# Minibinder mutations against a Vogesella excisionase-family protein

The target is an excisionase-family DNA binding domain-containing protein from Vogesella.

Target sequence: MSEQEFVTTRQAAEVIGVSYTTIQRMVEQGLLKAWKTTGGHRRISRASLNAYITGKASRKLRSQLLVYHVEKQEEKRQQLAQMLEAWKLPLQVRAFNDGISALVAIGQERPDVLIIDLLMPGVSAFDLLQLLQQPEHPLEGIDIVLTSDMDNDMVQQWASLPANVVFYGYPLPQQQMQGYFQAKAQML

Starting binder: MTKEERLEKIESLIENVQFLKFLLVFYYKKEGGNSPNAKQIMEAFKKAVKELVTEIVKFFEQKE

Backbone model:
């Protein structure tokens, strides 16, 4: 069973230890984020469930995706910012020129998506992937976008990427990335 | 700030301190305590711990 971005109402009720009806009330109150499938079944955001469990859901769910972009080169930071803005999606972007500063900021406010270049000084792609493999790693619930100028062959020398990690090589595939962020934004 | 609001802040600070401890242990094991990464995280950790202690003291000094 791998429910990457959502759970059913029953699964949420089991995790929290409450009734199905209580889950429905929590959704109506904005404590949990949910939507309905075409079959009429309710899907509950795993991120909102995790936030409730950690005691962080009591005030509000975000109306915009919080995106951290870690890139040392100012030109590349500006390029991605312009590309993301052009899509007119509900995204709030924070840019960092340093990987450790971005990781520290996660402890203060967790993003929905972290975009980081594989050759980021200070925090290599290897470091990030090792952190993701740790028991109870601190990046749970964060989707990761890896970018690289490097040949795809070098990336393929690693094991399969975790399910919450996607890779885009330069030149960045605008339509694929737009689709990725559109899907994430629909889950707000 | 109410006492309940201060407790919520304290809980958030505890979570941040635990997060920074995890990062610190990771980089200390990987690169040693003199690495620039470990030093940068240590400074953030110290700051977070100081803030946590400050809020705990305020909680016990606060009426009701």
């Amino acid at each position: 069973m791998s429910e990457q971005e959502f759970v059913t109402t029953r699964q949420a009720a089991e995790v929290i230890g409450v009734s199905y009806t209580t889950i429905q009330r929590m959704v109506e109150q904005g404590l949990l984020k949910a939507w309905k499938t075409t079959g009429g079944h309710r899907r509950i955001s795993r991120a909102s469930l995790n936030a409730y469990i950690t005691g962080k859901a009591s005030r509000k769910l975000r109306s915009q995706l919080l995106v951290y972009h870690v890139e040392k080169q100012e030109e590349k930071r500006q390029q991605l910012a312009q590309m993301l803005e052009a899509w007119k999606l509900p995204l709030q972007v924070r840019a960092f020129n340093d990987g450790i500063s971005a990781l520290v900021a996660i402890g203060q406010e967790r993003p929905d998506v972290l975009i980081i270049d594989l050759l980021m000084p200070g925090v290599s792609a290897f470091d990030l992937l090792q952190l993701l493999q740790q028991p109870e790693h601190p990046l749970e619930g964060i989707d990761i976008v890896l970018t690289s100028d490097m040949d795809n062959d070098m990336v393929q020398q690693w094991a399969s990427l975790p399910a919450n990690v996607v890779f885009y090589g330069y030149p960045l595939p605008q339509q694929q990335m737009q689709g990725y962020f559109q899907a994430k934004a629909q889950m707000l | 700030m109410t006492k309940e609001e201060r407790l919520e802040k304290i809980e958030s600070l505890i979570e941040n301190v635990q997060f920074l401890k995890f990062l610190l242990v990771f980089y200390y094991k990987k690169e040693g305590g003199n690495s620039p990464n470990a030093k940068q995280i240590m400074e953030a950790f110290k700051k977070a711990v100081k803030e946590l202690v400050t809020e705990i003291v305020k909680f016990f000094e606060q009426k009701e």

All structures and binding effects here are computed predictions, and none has been tested experimentally.

## Round 1: E15→Y + Y27→F + N37→S

E15→Y + Y27→F + N37→S is predicted to bind better than the starting design and becomes the current lead. On binder helix 1, Y15 rests against target T54 and hydrogen-bonds to R110, where E15 had no stable contact. F27 gives up the tyrosine's contact with target D127 and lies against nonpolar I100 and L103. On helix 2, S37 still touches target I100 but lacks the asparagine's bond to the G122 backbone. The individual contributions cannot be separated.

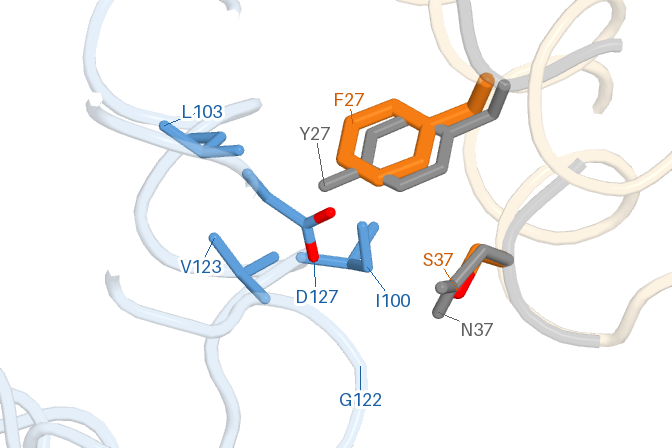
Y27→F and N37→S near target I100, L103, G122, V123 and D127, with old side chains gray, new ones orange and target residues blue. In every panel, a dashed line is a polar contact in that particular model; some don't hold up in repeat predictions, and the text doesn't count them.

## Round 2: E31→Q

E31→Q is predicted to boost binding and is carried forward. The helix 1 glutamate sat near target D127, so the neutral amide probably relieves charge repulsion, although it only grazes G122 and D127. Binder K30 also gains a hydrogen bond to target Q130, and S37 one to the G122 backbone.

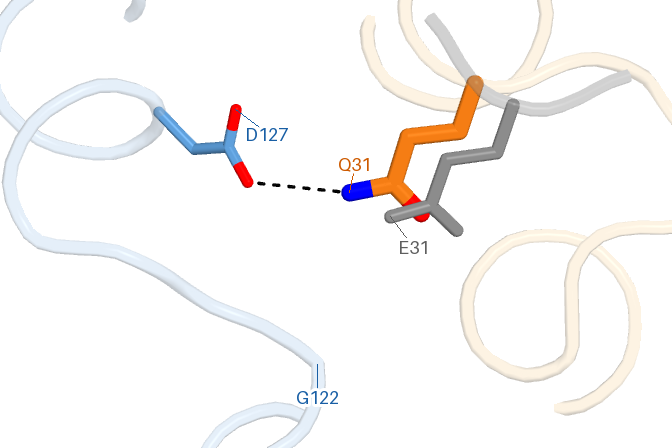
E31→Q beside target G122 and D127.

## Round 3: S37→Y

S37→Y is computed to be strongly unfavorable. Tyrosine keeps the serine's contact with target I100 and its bond to the G122 backbone, so the contacts do not explain the loss. The ring may be too bulky beside this loop.

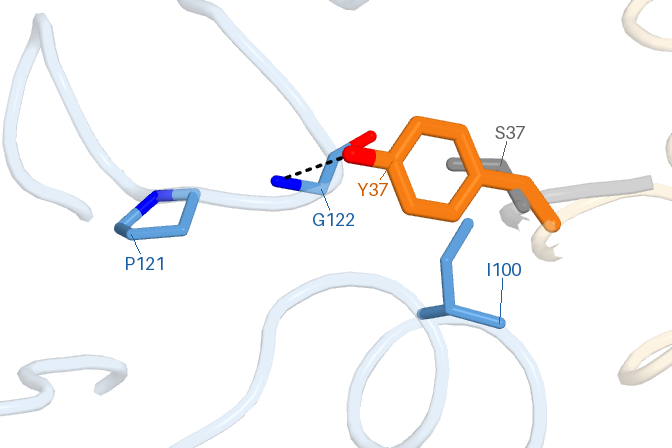
S37→Y with target I100, P121 and G122.

## Round 4: S12→R

With S12→R, predicted binding is essentially unchanged, and the current lead stays. This helix 1 residue exchanges a hydrogen bond to the target A57 backbone for packing against A57, away from the main patch.

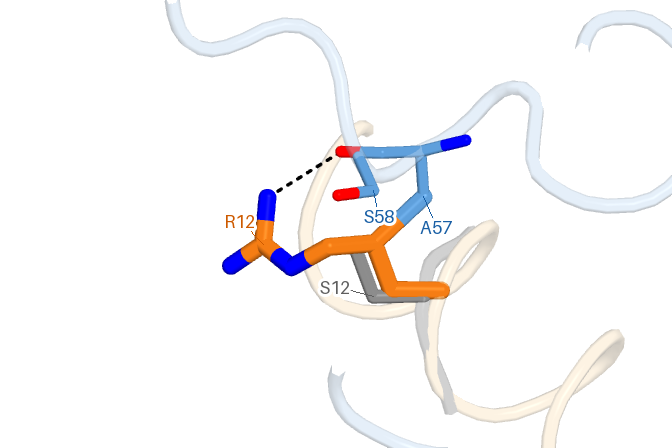
S12→R near target A57 and S58.

## Round 5: E11→I + S12→T + Q40→L

E11→I + S12→T + Q40→L is predicted to diminish binding and is dropped. Neither I11 nor T12 holds a stable contact, so the bond to target A57 disappears. On helix 2, L40 still touches target I100 but cannot make the glutamine's hydrogen bonds to D98 and S101. Binder Y15 and S37 also lose their hydrogen bonds, and K30 its packing against target D127.

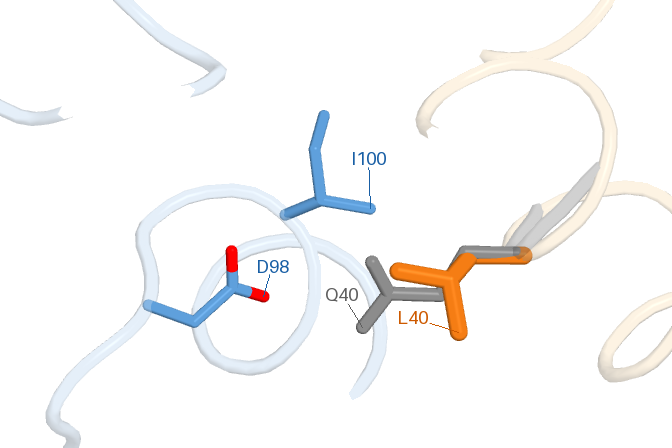
Q40→L near target D98 and I100, with the old binder superimposed on the new pose.

## Round 6: F26→V

F26→V is predicted to bind far worse. The helix 1 phenylalanine covers target Q130, L131 and Q134, whereas valine reaches only L131. The short side chain probably leaves too much of this surface uncovered.

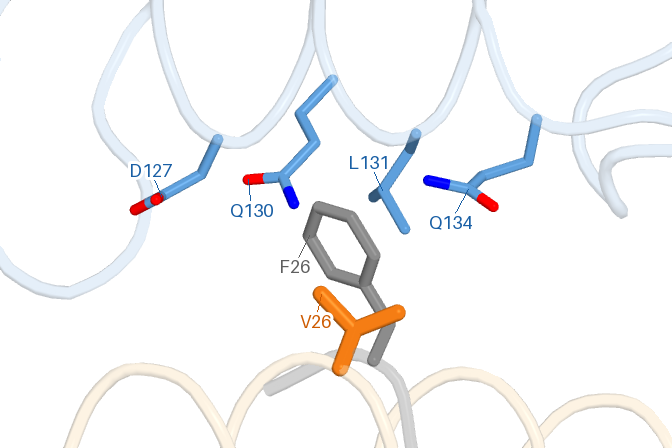
F26→V facing target D127, Q130, L131 and Q134.

## Round 7: K30→M

K30→M improves predicted binding and joins the current lead. The helix 1 lysine formed a salt bridge with target D127 and a hydrogen bond to Q130; methionine instead lies against F126 and Q130. Its flexible, nonpolar chain suits an aromatic neighbor, and this packing apparently outweighs the lost polar bonds.

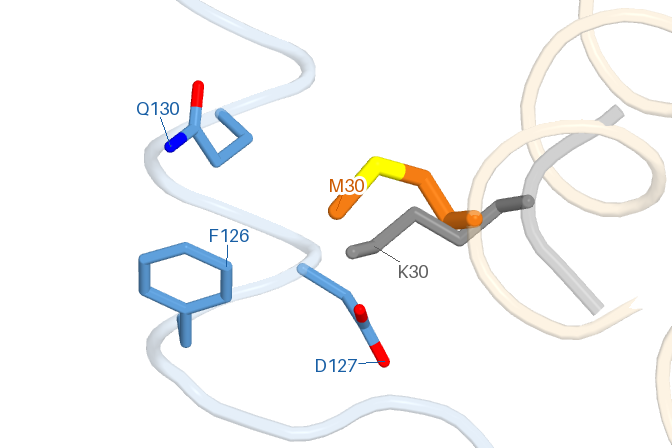
K30→M with target F126, D127 and Q130.

## Round 8: E8→V + N16→I + Q40→R

Predicted binding is reduced by E8→V + N16→I + Q40→R. Binder position 8 has no stable contact before or after, and position 16 shifts from target G107 to Q108. R40 keeps the contacts with target I100 and S101 and forms a salt bridge with D98, but the combination still falls short of the current lead.

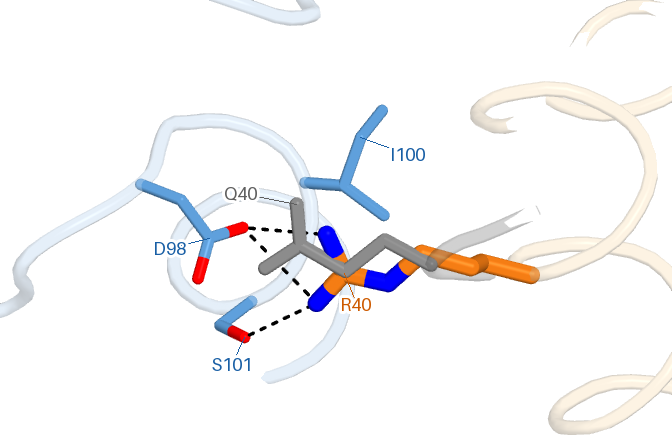
Q40→R beside target D98, I100 and S101.

## Round 9: F19→E + F27→L + I41→D

F19→E + F27→L + I41→D is predicted to be very harmful, and the binder can no longer be placed reliably. In the current lead, F19 sits among target L103, I106, G107, P138 and L139, while F27 and I41 both touch I100. Acids facing these nonpolar surfaces are a plausible cause, though the smaller L27 may contribute.

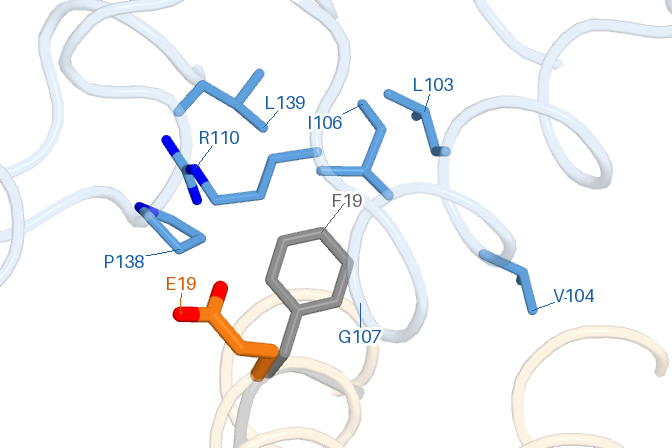
F19→E, superimposed on the earlier pose, with target L103, V104, I106, G107, R110, P138 and L139.

## Round 10: N16→I

N16→I alone is computed to be unfavorable. As in round 8, this helix 1 residue leaves target G107 for Q108, and it could account for that earlier loss. A branched side chain may fit poorly against the helix backbone exposed at glycine.

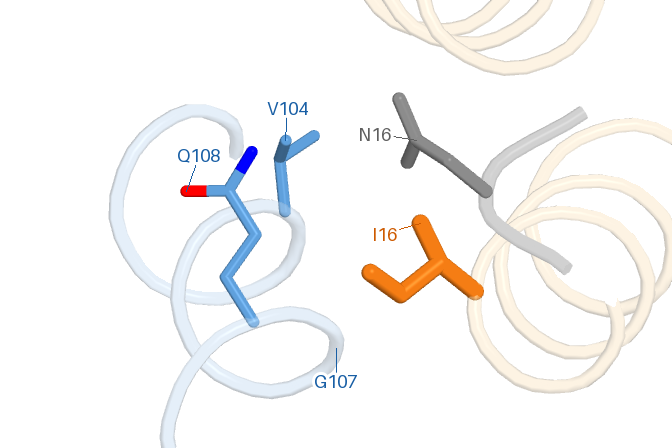
N16→I near target V104, G107 and Q108.

## Round 11: Y15→E + N16→D + Q40→R

Y15→E + N16→D + Q40→R is predicted to diminish binding sharply, leaving no dependable pose. In the current lead, Y15 and N16 both rest on target G107, and Y15 bonds to R110. Adjacent acids may be costly to bury there, but no single mutation can be blamed.

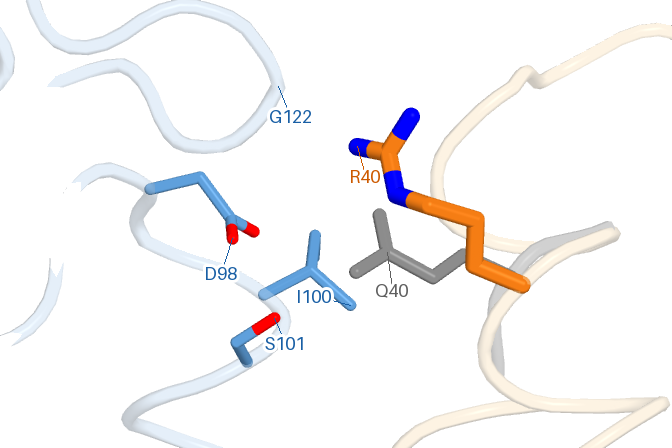
Q40→R, superimposed on the earlier pose, with target D98, I100, S101 and G122.

## Round 12: F27→S

Predicted binding is greatly reduced by F27→S. The ring fills the space among target I100, L103, V123 and D127, while serine makes no lasting contact and probably leaves a cavity. Binder Y15 also loses its packing against target G107, and Q31 loses a bond it makes to the G122 backbone in the current lead.

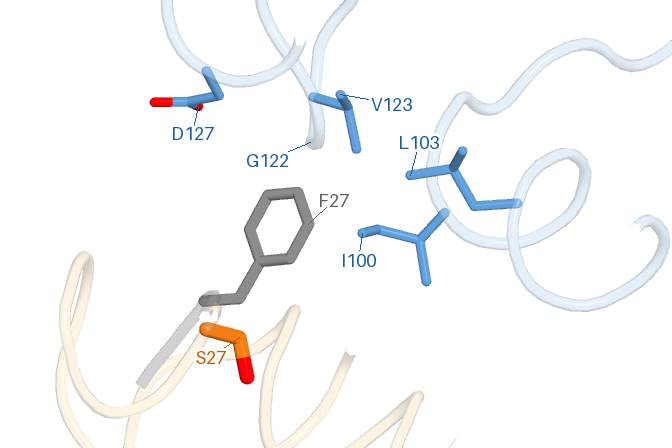
F27→S among target I100, L103, G122, V123 and D127.

## Round 13: L20→R

L20→R is predicted to bind much worse, and its placement becomes uncertain. The helix 1 leucine rests on target V104, a nonpolar spot that probably cannot accommodate a long, charged side chain.

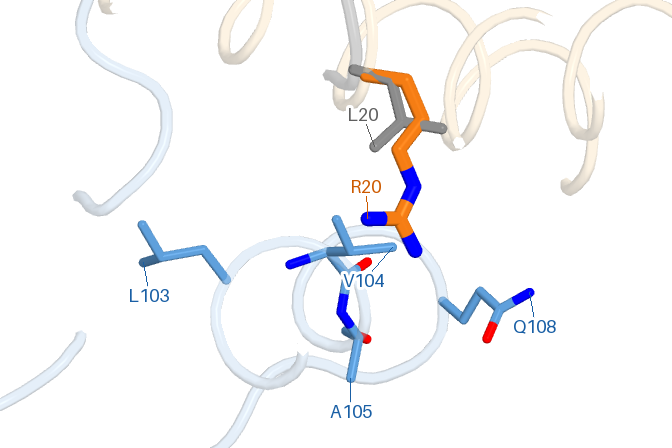
L20→R, superimposed on the earlier pose, with target L103, V104, A105 and Q108.

## Round 14: Q40→L

Q40→L by itself is predicted to be harmful. Contact with target I100 survives, but the hydrogen bonds to D98 and S101 do not. The same loss probably contributed to the round 5 result.

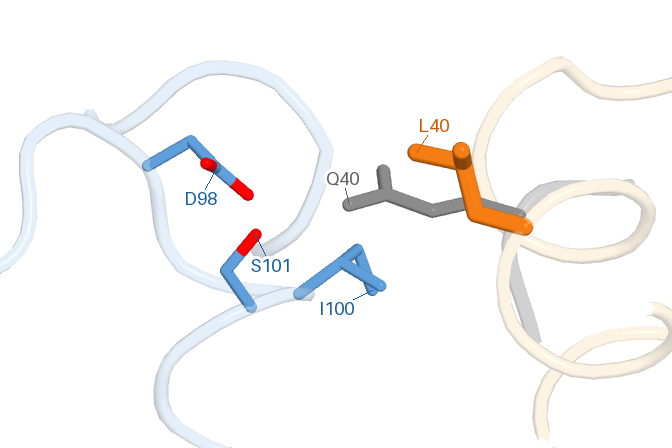
Q40→L beside target D98, I100 and S101.

## Round 15: F26→R

F26→R is predicted to bind worse. Arginine retains contact with target L131 and Q134 and hydrogen-bonds to Q134, but leaves D127 and Q130. Nearby, binder F27 gains contact with target L131 and M30 with D127, while F19 loses L103. The drop is milder than with valine, suggesting that a long chain partly replaces the ring.

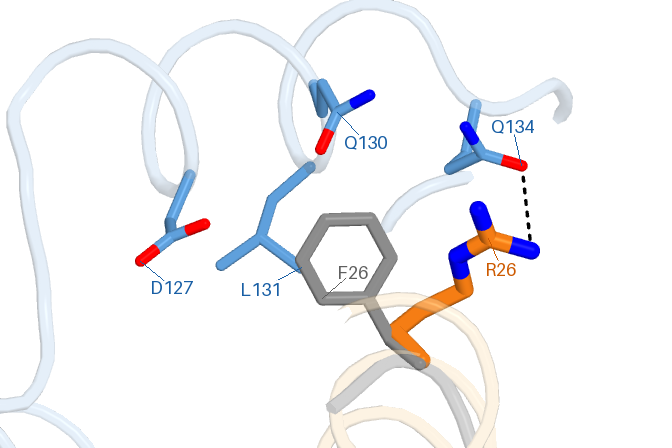
F26→R facing target D127, Q130, L131 and Q134.

## Final design

The best design is the round 7 lead, carrying E15→Y + Y27→F + K30→M + E31→Q + N37→S. It is predicted to bind far better than the starting design, with a confidently modelled interface.

Final binder: MTKEERLEKIESLIYNVQFLKFLLVFFYKMQGGNSPSAKQIMEAFKKAVKELVTEIVKFFEQKE

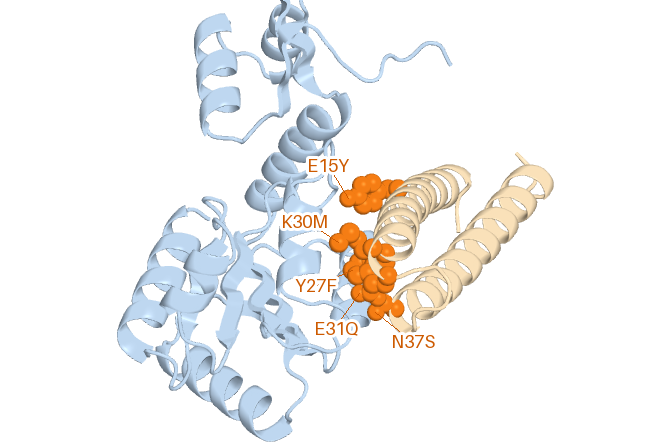
The final complex, with the target pale blue, the binder pale orange and side chains that differ from the start as orange spheres.

## What the target wants from a binder

The predictions favor a large nonpolar face on binder helix 1. Aromatic F26 covers the area around target L131, F27 fills the space by I100 and L103, L20 meets V104, and M30 reaches F126. Binder F19, F22, L23, I41 and A44 extend this surface, though none was tested alone.

Around the edge, the predictions favor uncharged polar binder residues: Q31 near target D127, Q40 bonding to D98 and S101, N16 against G107, and a small S37 by the G122 loop. Binder Y15 bonds to target R110, but its benefit was never isolated.

They disfavor small side chains at binder positions 26 and 27, arginine at 20 or 26, an acid at 31, a bulky ring at 37, isoleucine at 16 and leucine at 40. Acids facing the target's nonpolar patch also look costly, although they were tried only in combination.